Fitting an antibody to a bacterial CDGSH iron-binding domain

The surface this antibody Fv covers includes an arginine-rich loop, a loop mixing hydrophobic and acidic side chains, and a short helix bearing a lysine. It belongs to a bacterial iron-binding zinc finger CDGSH type domain-containing protein.

The target sequence is MTGRAPQPATIEACPNGPLLVRGDVELVDGDGRPIEKRRRTVALCRCGSSAIAPFCDGSHKAIGFVTPS

The starting antibody is VH: QVQLQQSGPRLVRPSQTLSLTCAISGDSDDGVALSPSWIRQSPSRGLEWLGRTYEQLPGANDYAVSVKSRITVNPDTSRNQFTLQLNSVTPEDTALYYCARWELLPGGYELYYWGQGTLVTVSS VL: QSALTQPASVSGSPGQSITISCTGTSSDVGSGRSVSWYQQHPDKAPKVLLYDVSKRLSGVSSRFSGSKSGNTASLTISGLQAEDQADYHCSSWTVSHNYVFGGGTKLTVL

Predicted structure:
Amino acid sequence: MTGRAPQPATIEACPNGPLLVRGDVELVDGDGRPIEKRRRTVALCRCGSSAIAPFCDGSHKAIGFVTPS
Amino acid sequence: QVQLQQSGPRLVRPSQTLSLTCAISGDSDDGVALSPSWIRQSPSRGLEWLGRTYEQLPGANDYAVSVKSRITVNPDTSRNQFTLQLNSVTPEDTALYYCARWELLPGGYELYYWGQGTLVTVSS
Amino acid sequence: QSALTQPASVSGSPGQSITISCTGTSSDVGSGRSVSWYQQHPDKAPKVLLYDVSKRLSGVSSRFSGSKSGNTASLTISGLQAEDQADYHCSSWTVSHNYVFGGGTKLTVL
Repeated sequence: MTGRAPQPATIEACPNGPLLVRGDVELVDGDGRPIEKRRRTVALCRCGSSAIAPFCDGSHKAIGFVTPS
Repeated sequence: QVQLQQSGPRLVRPSQTLSLTCAISGDSDDGVALSPSWIRQSPSRGLEWLGRTYEQLPGANDYAVSVKSRITVNPDTSRNQFTLQLNSVTPEDTALYYCARWELLPGGYELYYWGQGTLVTVSS
Repeated sequence: QSALTQPASVSGSPGQSITISCTGTSSDVGSGRSVSWYQQHPDKAPKVLLYDVSKRLSGVSSRFSGSKSGNTASLTISGLQAEDQADYHCSSWTVSHNYVFGGGTKLTVL
């Protein structure tokens, strides 16, 4: 059995795009109910236009979403 | 390394259903695979995006207006595959069919992984 | 007809620079949305070269560059090499969330 220490989760704010979440992170909705992650790394929408919210569907490129950084 | 491998018939008769399968290998849990898609290419129309499904929400599909009454894209995550079904084909559906997958790149959201292509002829 | 207009063909000699245009409307190329360029060699699938107008994918030569002015995006290939002979396709998102391609340009290296 390995004794490897857990790696921290990271959240990267992609410029003009989603939050890119890496690591073992639990997602919950506004009522605290679990949201299924189908991959360990996921992209979360910031643009408000995703058809599969909270997950990114590429709408940030389709609507020209912009962030300060 | 992620690879997309296509299979399916190369000749389909008019009014029948065209069915293609795309198998994904080398995928990792750390990649951000957003939506498996089908694209076709013909001399008269060039590249044409047909539709996609979403890994994170199967059943929330998007289809091009030109085919949306006839198309179904289905994921099969248990086999690391996804499929195309295009009903009621005519000779105008003759094309080179590609499976592909949208990926989140630094600053981009692009059709990054492509299958090898399958030339499908619709003819009697 | 394709949604975006590209010249059907362009030619150049080794070492020269060439430019391929991709003209759309204020609803796609001119809308501030992402524009991408794909390279397609004979009997091969398209491969993304540039995205978001001018950003090169990792491993793509700096000889490939992209720009946009108004409703027209441009791909420029400098130092043309025999291996650059291929079809080139532009693409754009539209304001109605569609994804559209140009008609493609065959580049011949003479």

Every structure and effect on binding here is a computed guess, presumably reasonable but never measured. Antibody residues are marked heavy or light and numbered sequentially along each chain; unmarked residues are the target's. Each step alters the parent, the best design so far.

Is binding lost with heavy L34W/P58H and light D52N? Heavy L34 grazes C56, heavy P58 rests against R38, and light D52 forms a salt bridge with K61. Yes, predicted binding declines sharply. No reliable pose emerges. Lost charge pairing or added bulk could be responsible, but the changes cannot be separated.

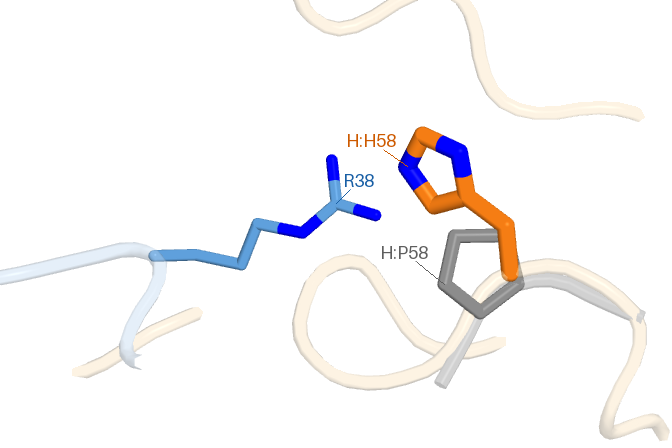
Heavy P58H is shown near R38, with the old side chain gray, the new one orange and the target blue. Here and below, any dashes link polar atoms that lie close in one sampled model; the text goes by what most predictions agree on, which may be fewer bonds.

Is heavy Q56F harmful or helpful? The glutamine hydrogen-bonds to the R38 backbone and lies against R38 and F55. Harmful, the prediction suggests. The variant cannot be placed with confidence, perhaps because phenylalanine offers no polar group to the arginine-rich loop.

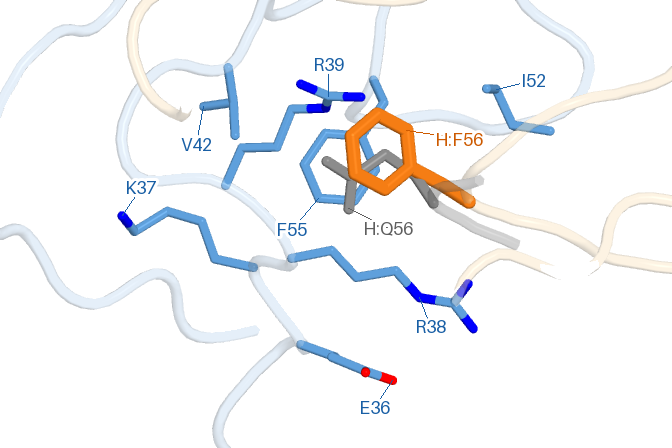
Heavy Q56F is shown with target R38, R39 and F55.

I need a binder at least as good as the parent. Does heavy L34V/Y54R/A60L with light G32E clear that bar? Heavy Y54 sits against I52 and D57, while heavy L34, heavy A60 and light G32 skim C56, I52 and G64, respectively. No, it is predicted to fall far short. Its pose is uncertain, though the tyrosine, the most engaged residue replaced, is a plausible loss.

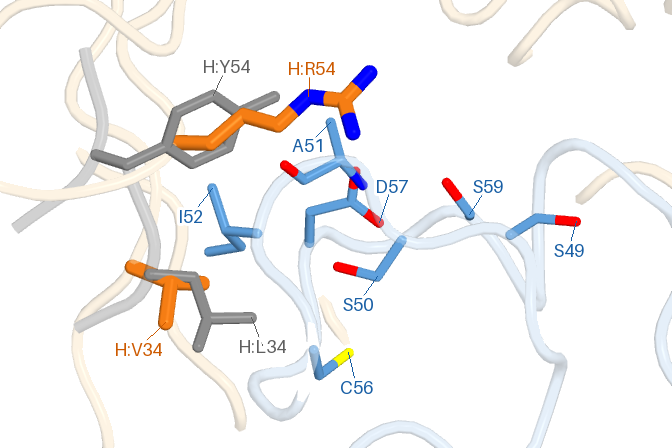
Heavy Y54R/L34V is laid onto the parent's pose near target I52, C56 and D57.

Is binding lost with heavy G107N? This CDR-H3 glycine makes a backbone hydrogen bond to K61. No, predicted binding is gained, and the variant becomes the parent. The pose shifts, and the backbone at this position bonds to E12 instead. Heavy D30 switches its salt bridge from R40 to R22, and heavy L34 settles against C56. Asparagine, less flexible than glycine, may favor a loop shape that seats the antibody better.

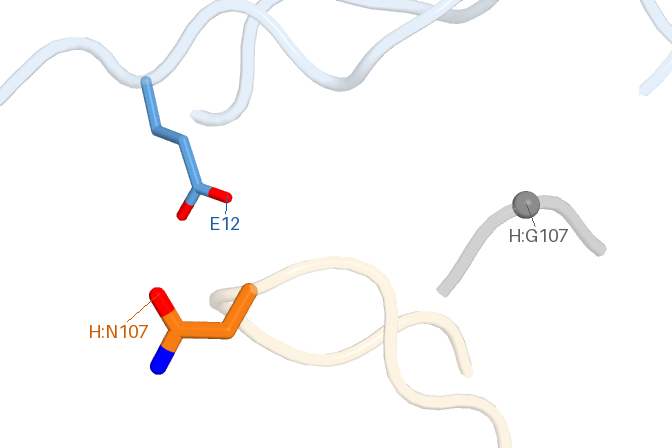
Heavy G107N is shown near target E12, with the old binder laid onto the new pose.

Is heavy Y54A/N107D/G108L harmful or helpful? The tyrosine contacts I52 and D57, the asparagine's backbone bonds to E12, and the glycine brushes E12. Harmful, as modelled. In a shifted pose, alanine keeps I52 but misses D57, and neither new CDR-H3 residue holds a steady contact. Either loss could matter.

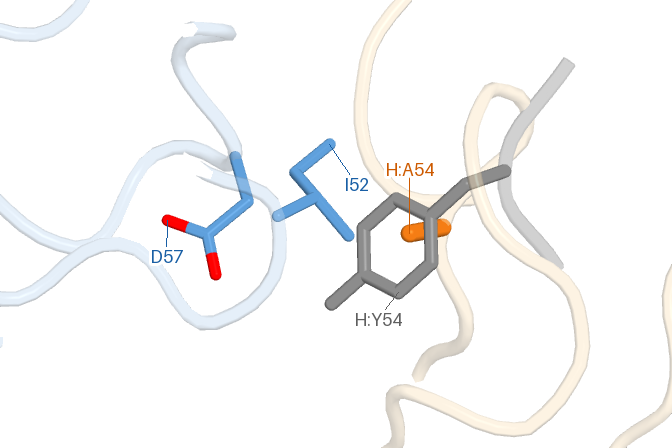
Heavy Y54A is shown with target I52 and D57.

Does heavy Y54S, which replaces only that ring against I52 and D57, at least match the parent? No, it falls far short in the prediction. No dependable pose remains, suggesting that a small hydroxyl-bearing side chain cannot stand in for tyrosine's broad surface.

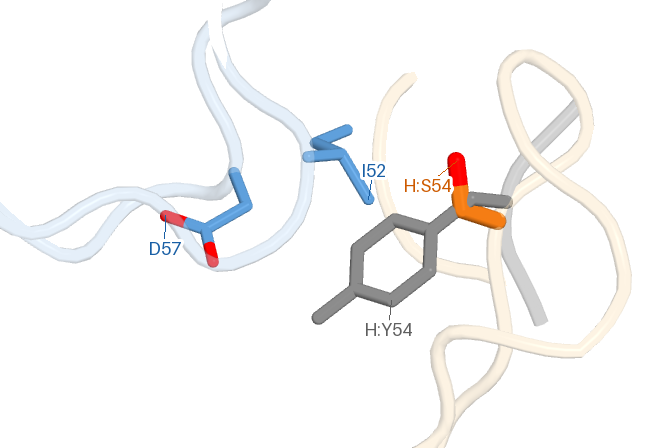
Heavy Y54S is shown with target I52 and D57.

Is binding lost with heavy G31A, at a glycine that only skims R39 and T41? Yes, computed binding declines. Alanine touches them just as lightly, but the pose moves, parting heavy D30 from R22 and heavy L34 from C56 while other contacts form. The methyl group probably acts through the shape of CDR-H1 in this parent.

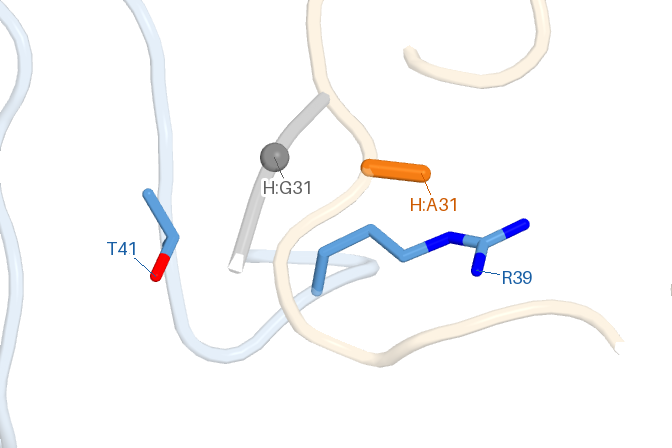
Heavy G31A is shown with target R39 and T41.

Is heavy D29P/D30E/E55D/W102E harmful or helpful? Heavy D29 bonds through its backbone to T41, heavy D30 pairs with R22, heavy E55 pairs with R39, and heavy W102 covers G58 and K61. Very harmful, by prediction. Proline loses the T41 bond, and heavy E30 holds R22 only by a backbone bond. Heavy D55 still pairs with R39 and heavy E102 now pairs with K61, which apparently cannot offset a disturbed CDR-H1 or the missing tryptophan.

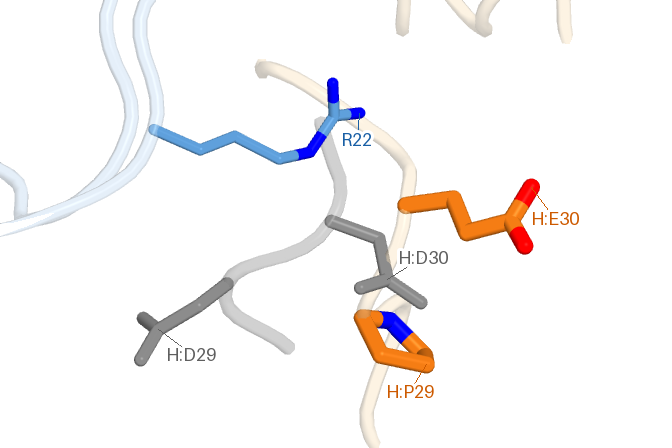
Heavy D29P/D30E is shown near target R22, with the old binder laid onto the new pose.

Light Y99 has no lasting contact with the target. Does light Y99L meet the parent's standard? No, it is expected to fall short. Leucine makes no steady contact either, yet the contacts of CDR-H1 rearrange. The tyrosine may support the loops indirectly; the contacts leave the cause unclear.

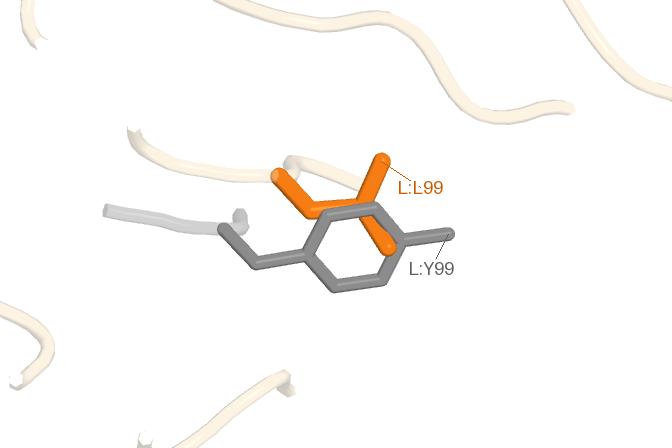
Light Y99L is shown with no target residue close enough to draw.

Is binding lost with heavy Q56D/L57V/A60S/G108D? The glutamine contacts R38 and F55, the leucine rests on I52, and the alanine and glycine graze I52 and E12, respectively. No, predicted binding improves, and this becomes the parent. Heavy D56 forms a salt bridge with R39 while keeping F55, and heavy V57 spans I52 and F55. Heavy S60 stays peripheral, and heavy D108 meets P15. An acid facing arginine beside a compact hydrophobic residue plausibly suits this patch, though no change earns the credit alone.

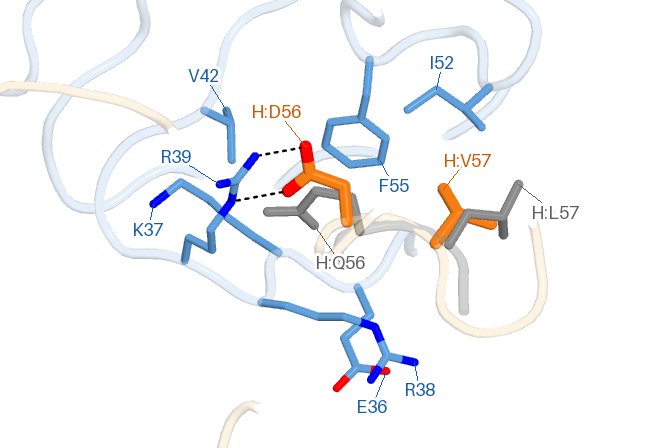
Heavy Q56D/L57V is shown with target R38, R39, I52 and F55.

Is heavy G31A/L34A/P36T harmful or helpful? The glycine brushes T41, the leucine lies against C56, and the proline has no regular partner. Helpful, the prediction suggests, and all three changes carry forward. The heavy A31 backbone bonds to R39, heavy A34 merely grazes R39, and heavy T36 has no steady contact. Nearby, heavy V32 now lies against A43 and bonds backbone to backbone with that strand residue. Since heavy G31A alone hurt an earlier parent, its effect seems to depend on its neighbors.

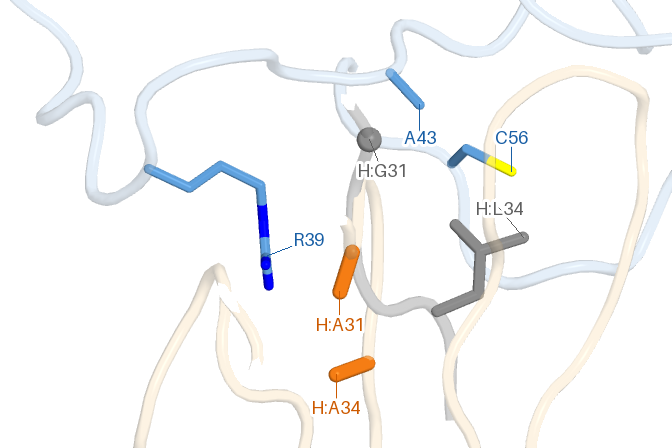
Heavy L34A/G31A is shown with target R39, A43 and C56.

I still need at least the parent's binding. Does heavy Y54W/D108F with light H97K deliver it? Heavy Y54 contacts A51, I52 and D57, and heavy D108 now bonds to H60 and pairs with K61. Light H97 touches A51 and bonds to the S49 backbone. No, predicted binding falls far short. Tryptophan keeps the tyrosine's partners, phenylalanine trades the salt bridge for packing against C14, P18 and H60, and lysine drops the S49 bond. Heavy V32 also loses its A43 bond. Added hydrophobic surface seems a poor exchange for these polar links.

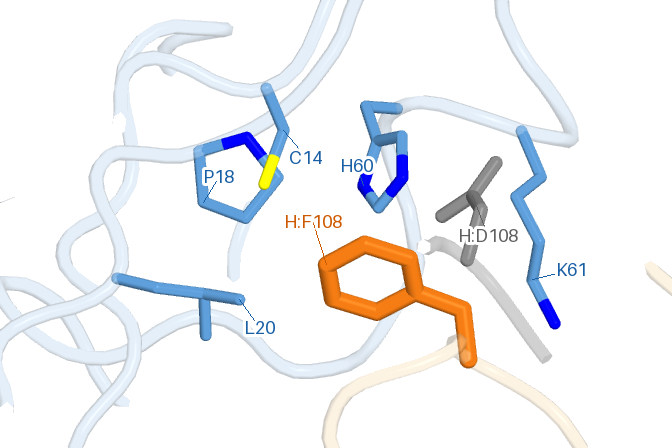
Heavy D108F is shown with target C14, P18, H60 and K61.

Is binding lost with heavy E55D/D56E and light S31G? Both acids pair with R39, heavy D56 also touches F55, and the serine bonds to the A62 backbone. Yes, modelled binding declines. The swapped acids still reach R39, but the serine's bond disappears, as do the backbone links from heavy V32 to A43 and light R33 to K61. Preserving charge is apparently not enough.

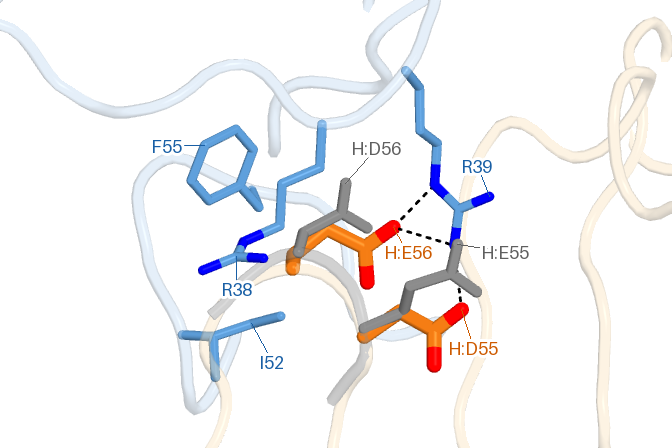
Heavy D56E/E55D is shown with target R39, I52 and F55.

Is heavy V32I/E55M/E110D harmful or helpful? The valine nestles against L20, T41 and A43, with backbone bonds to R39 and A43. Heavy E55 pairs with R39, and heavy E110 with K61. Harmful, by prediction. Isoleucine keeps the packing without the bonds, methionine cannot form a salt bridge, and heavy D110 pairs with K61 but no longer lies against it. Each could contribute.

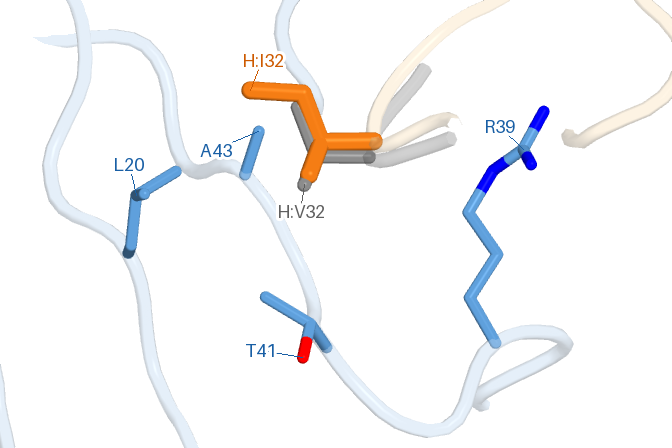
Heavy V32I is shown with target L20, R39, T41 and A43.

Does heavy Y54R, replacing the ring against A51, I52 and D57, clear the bar the parent sets? No, it is predicted to fall short. Arginine keeps I52 and D57 and adds a salt bridge to the latter, but loses A51. The ring's fit is probably worth more here than complementary charge.

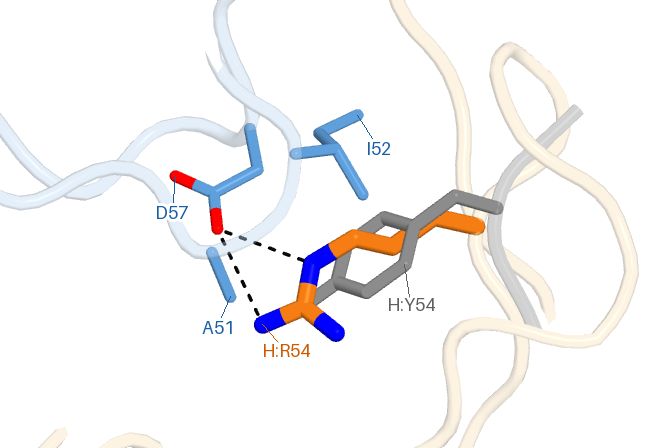
Heavy Y54R is shown with target A51, I52 and D57.

Is binding lost with heavy A31G/D56F/V57L/S60A? The alanine's backbone bonds to R39, the aspartate engages R39 and F55, the valine touches I52 and F55, and the serine skims A51 and I52. Yes, expected binding drops steeply. Phenylalanine lies against R39, V42 and F55 without a salt bridge, glycine loses the R39 bond, leucine misses F55, and heavy A60 only brushes I52. A weaker polar hold on the arginine-rich loop is a likely contributor, as with heavy Q56F.

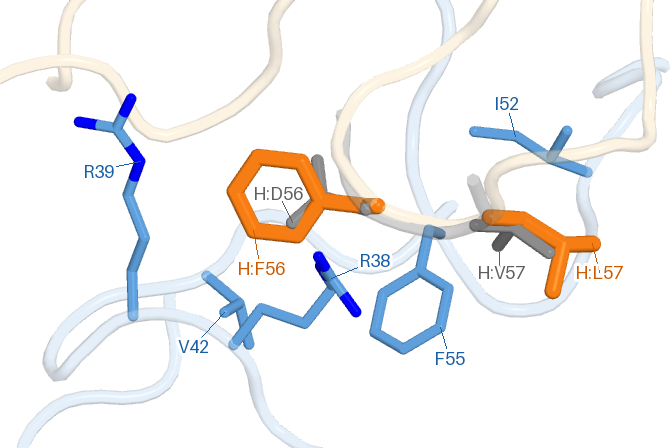
Heavy D56F/V57L is shown with target R39, V42, I52 and F55.

Is heavy A31W, at the alanine whose backbone bonds to R39, harmful or helpful? Harmful, as computed. Tryptophan keeps that bond and leans on R39, but heavy E55 loses its salt bridge, and heavy V32 loses T41 and its A43 bond. The large ring probably displaces its neighbors.

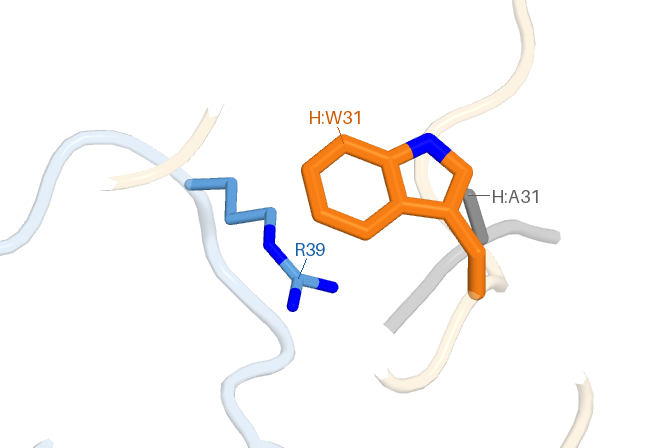
Heavy A31W is shown with target R39.

The best design overall carries heavy G31A/L34A/P36T/Q56D/L57V/A60S/G107N/G108D and an unchanged light chain. It is predicted to bind far better than the start, with a confidently modelled interface.

Its sequence is VH: QVQLQQSGPRLVRPSQTLSLTCAISGDSDDAVAASTSWIRQSPSRGLEWLGRTYEDVPGSNDYAVSVKSRITVNPDTSRNQFTLQLNSVTPEDTALYYCARWELLPNDYELYYWGQGTLVTVSS VL: QSALTQPASVSGSPGQSITISCTGTSSDVGSGRSVSWYQQHPDKAPKVLLYDVSKRLSGVSSRFSGSKSGNTASLTISGLQAEDQADYHCSSWTVSHNYVFGGGTKLTVL

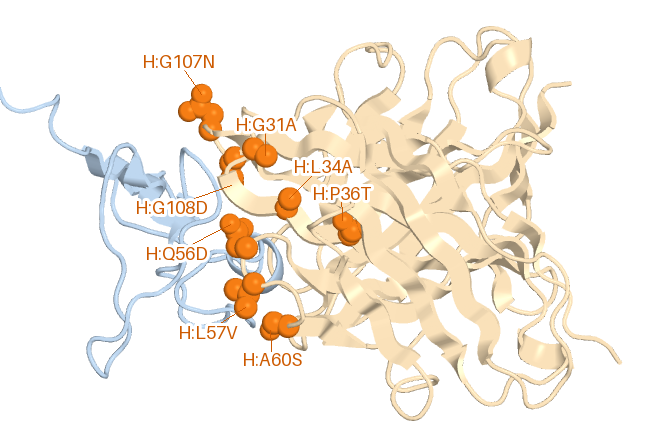
The final complex shows the target in pale blue, the binder in pale orange and the side chains that differ from the start as orange spheres.

The predictions favor acids facing the target's basic residues: heavy E55 and heavy D56 at R39, and heavy D108, heavy E110 and light D52 at K61. Between these sites they favor well-fitted hydrophobic and aromatic side chains, with heavy Y54 against A51, I52 and D57, heavy V57 against I52 and F55, and heavy W102 and light W93 over D57 and G58. They also favor asparagine at heavy 107, and a CDR-H1 with alanines at heavy 31 and 34 in which heavy V32 bonds to the A43 backbone. Among these preferences, heavy Y54 and heavy N107 have the clearest support from single changes; most others rest on grouped changes or contacts alone.

The predictions disfavor replacing heavy Y54, even to gain a salt bridge, and putting large aromatics at heavy 31 or 56. They also counsel care with conservative swaps that accompany lost backbone bonds, and with residues such as light Y99 that seem to matter without steadily touching the target.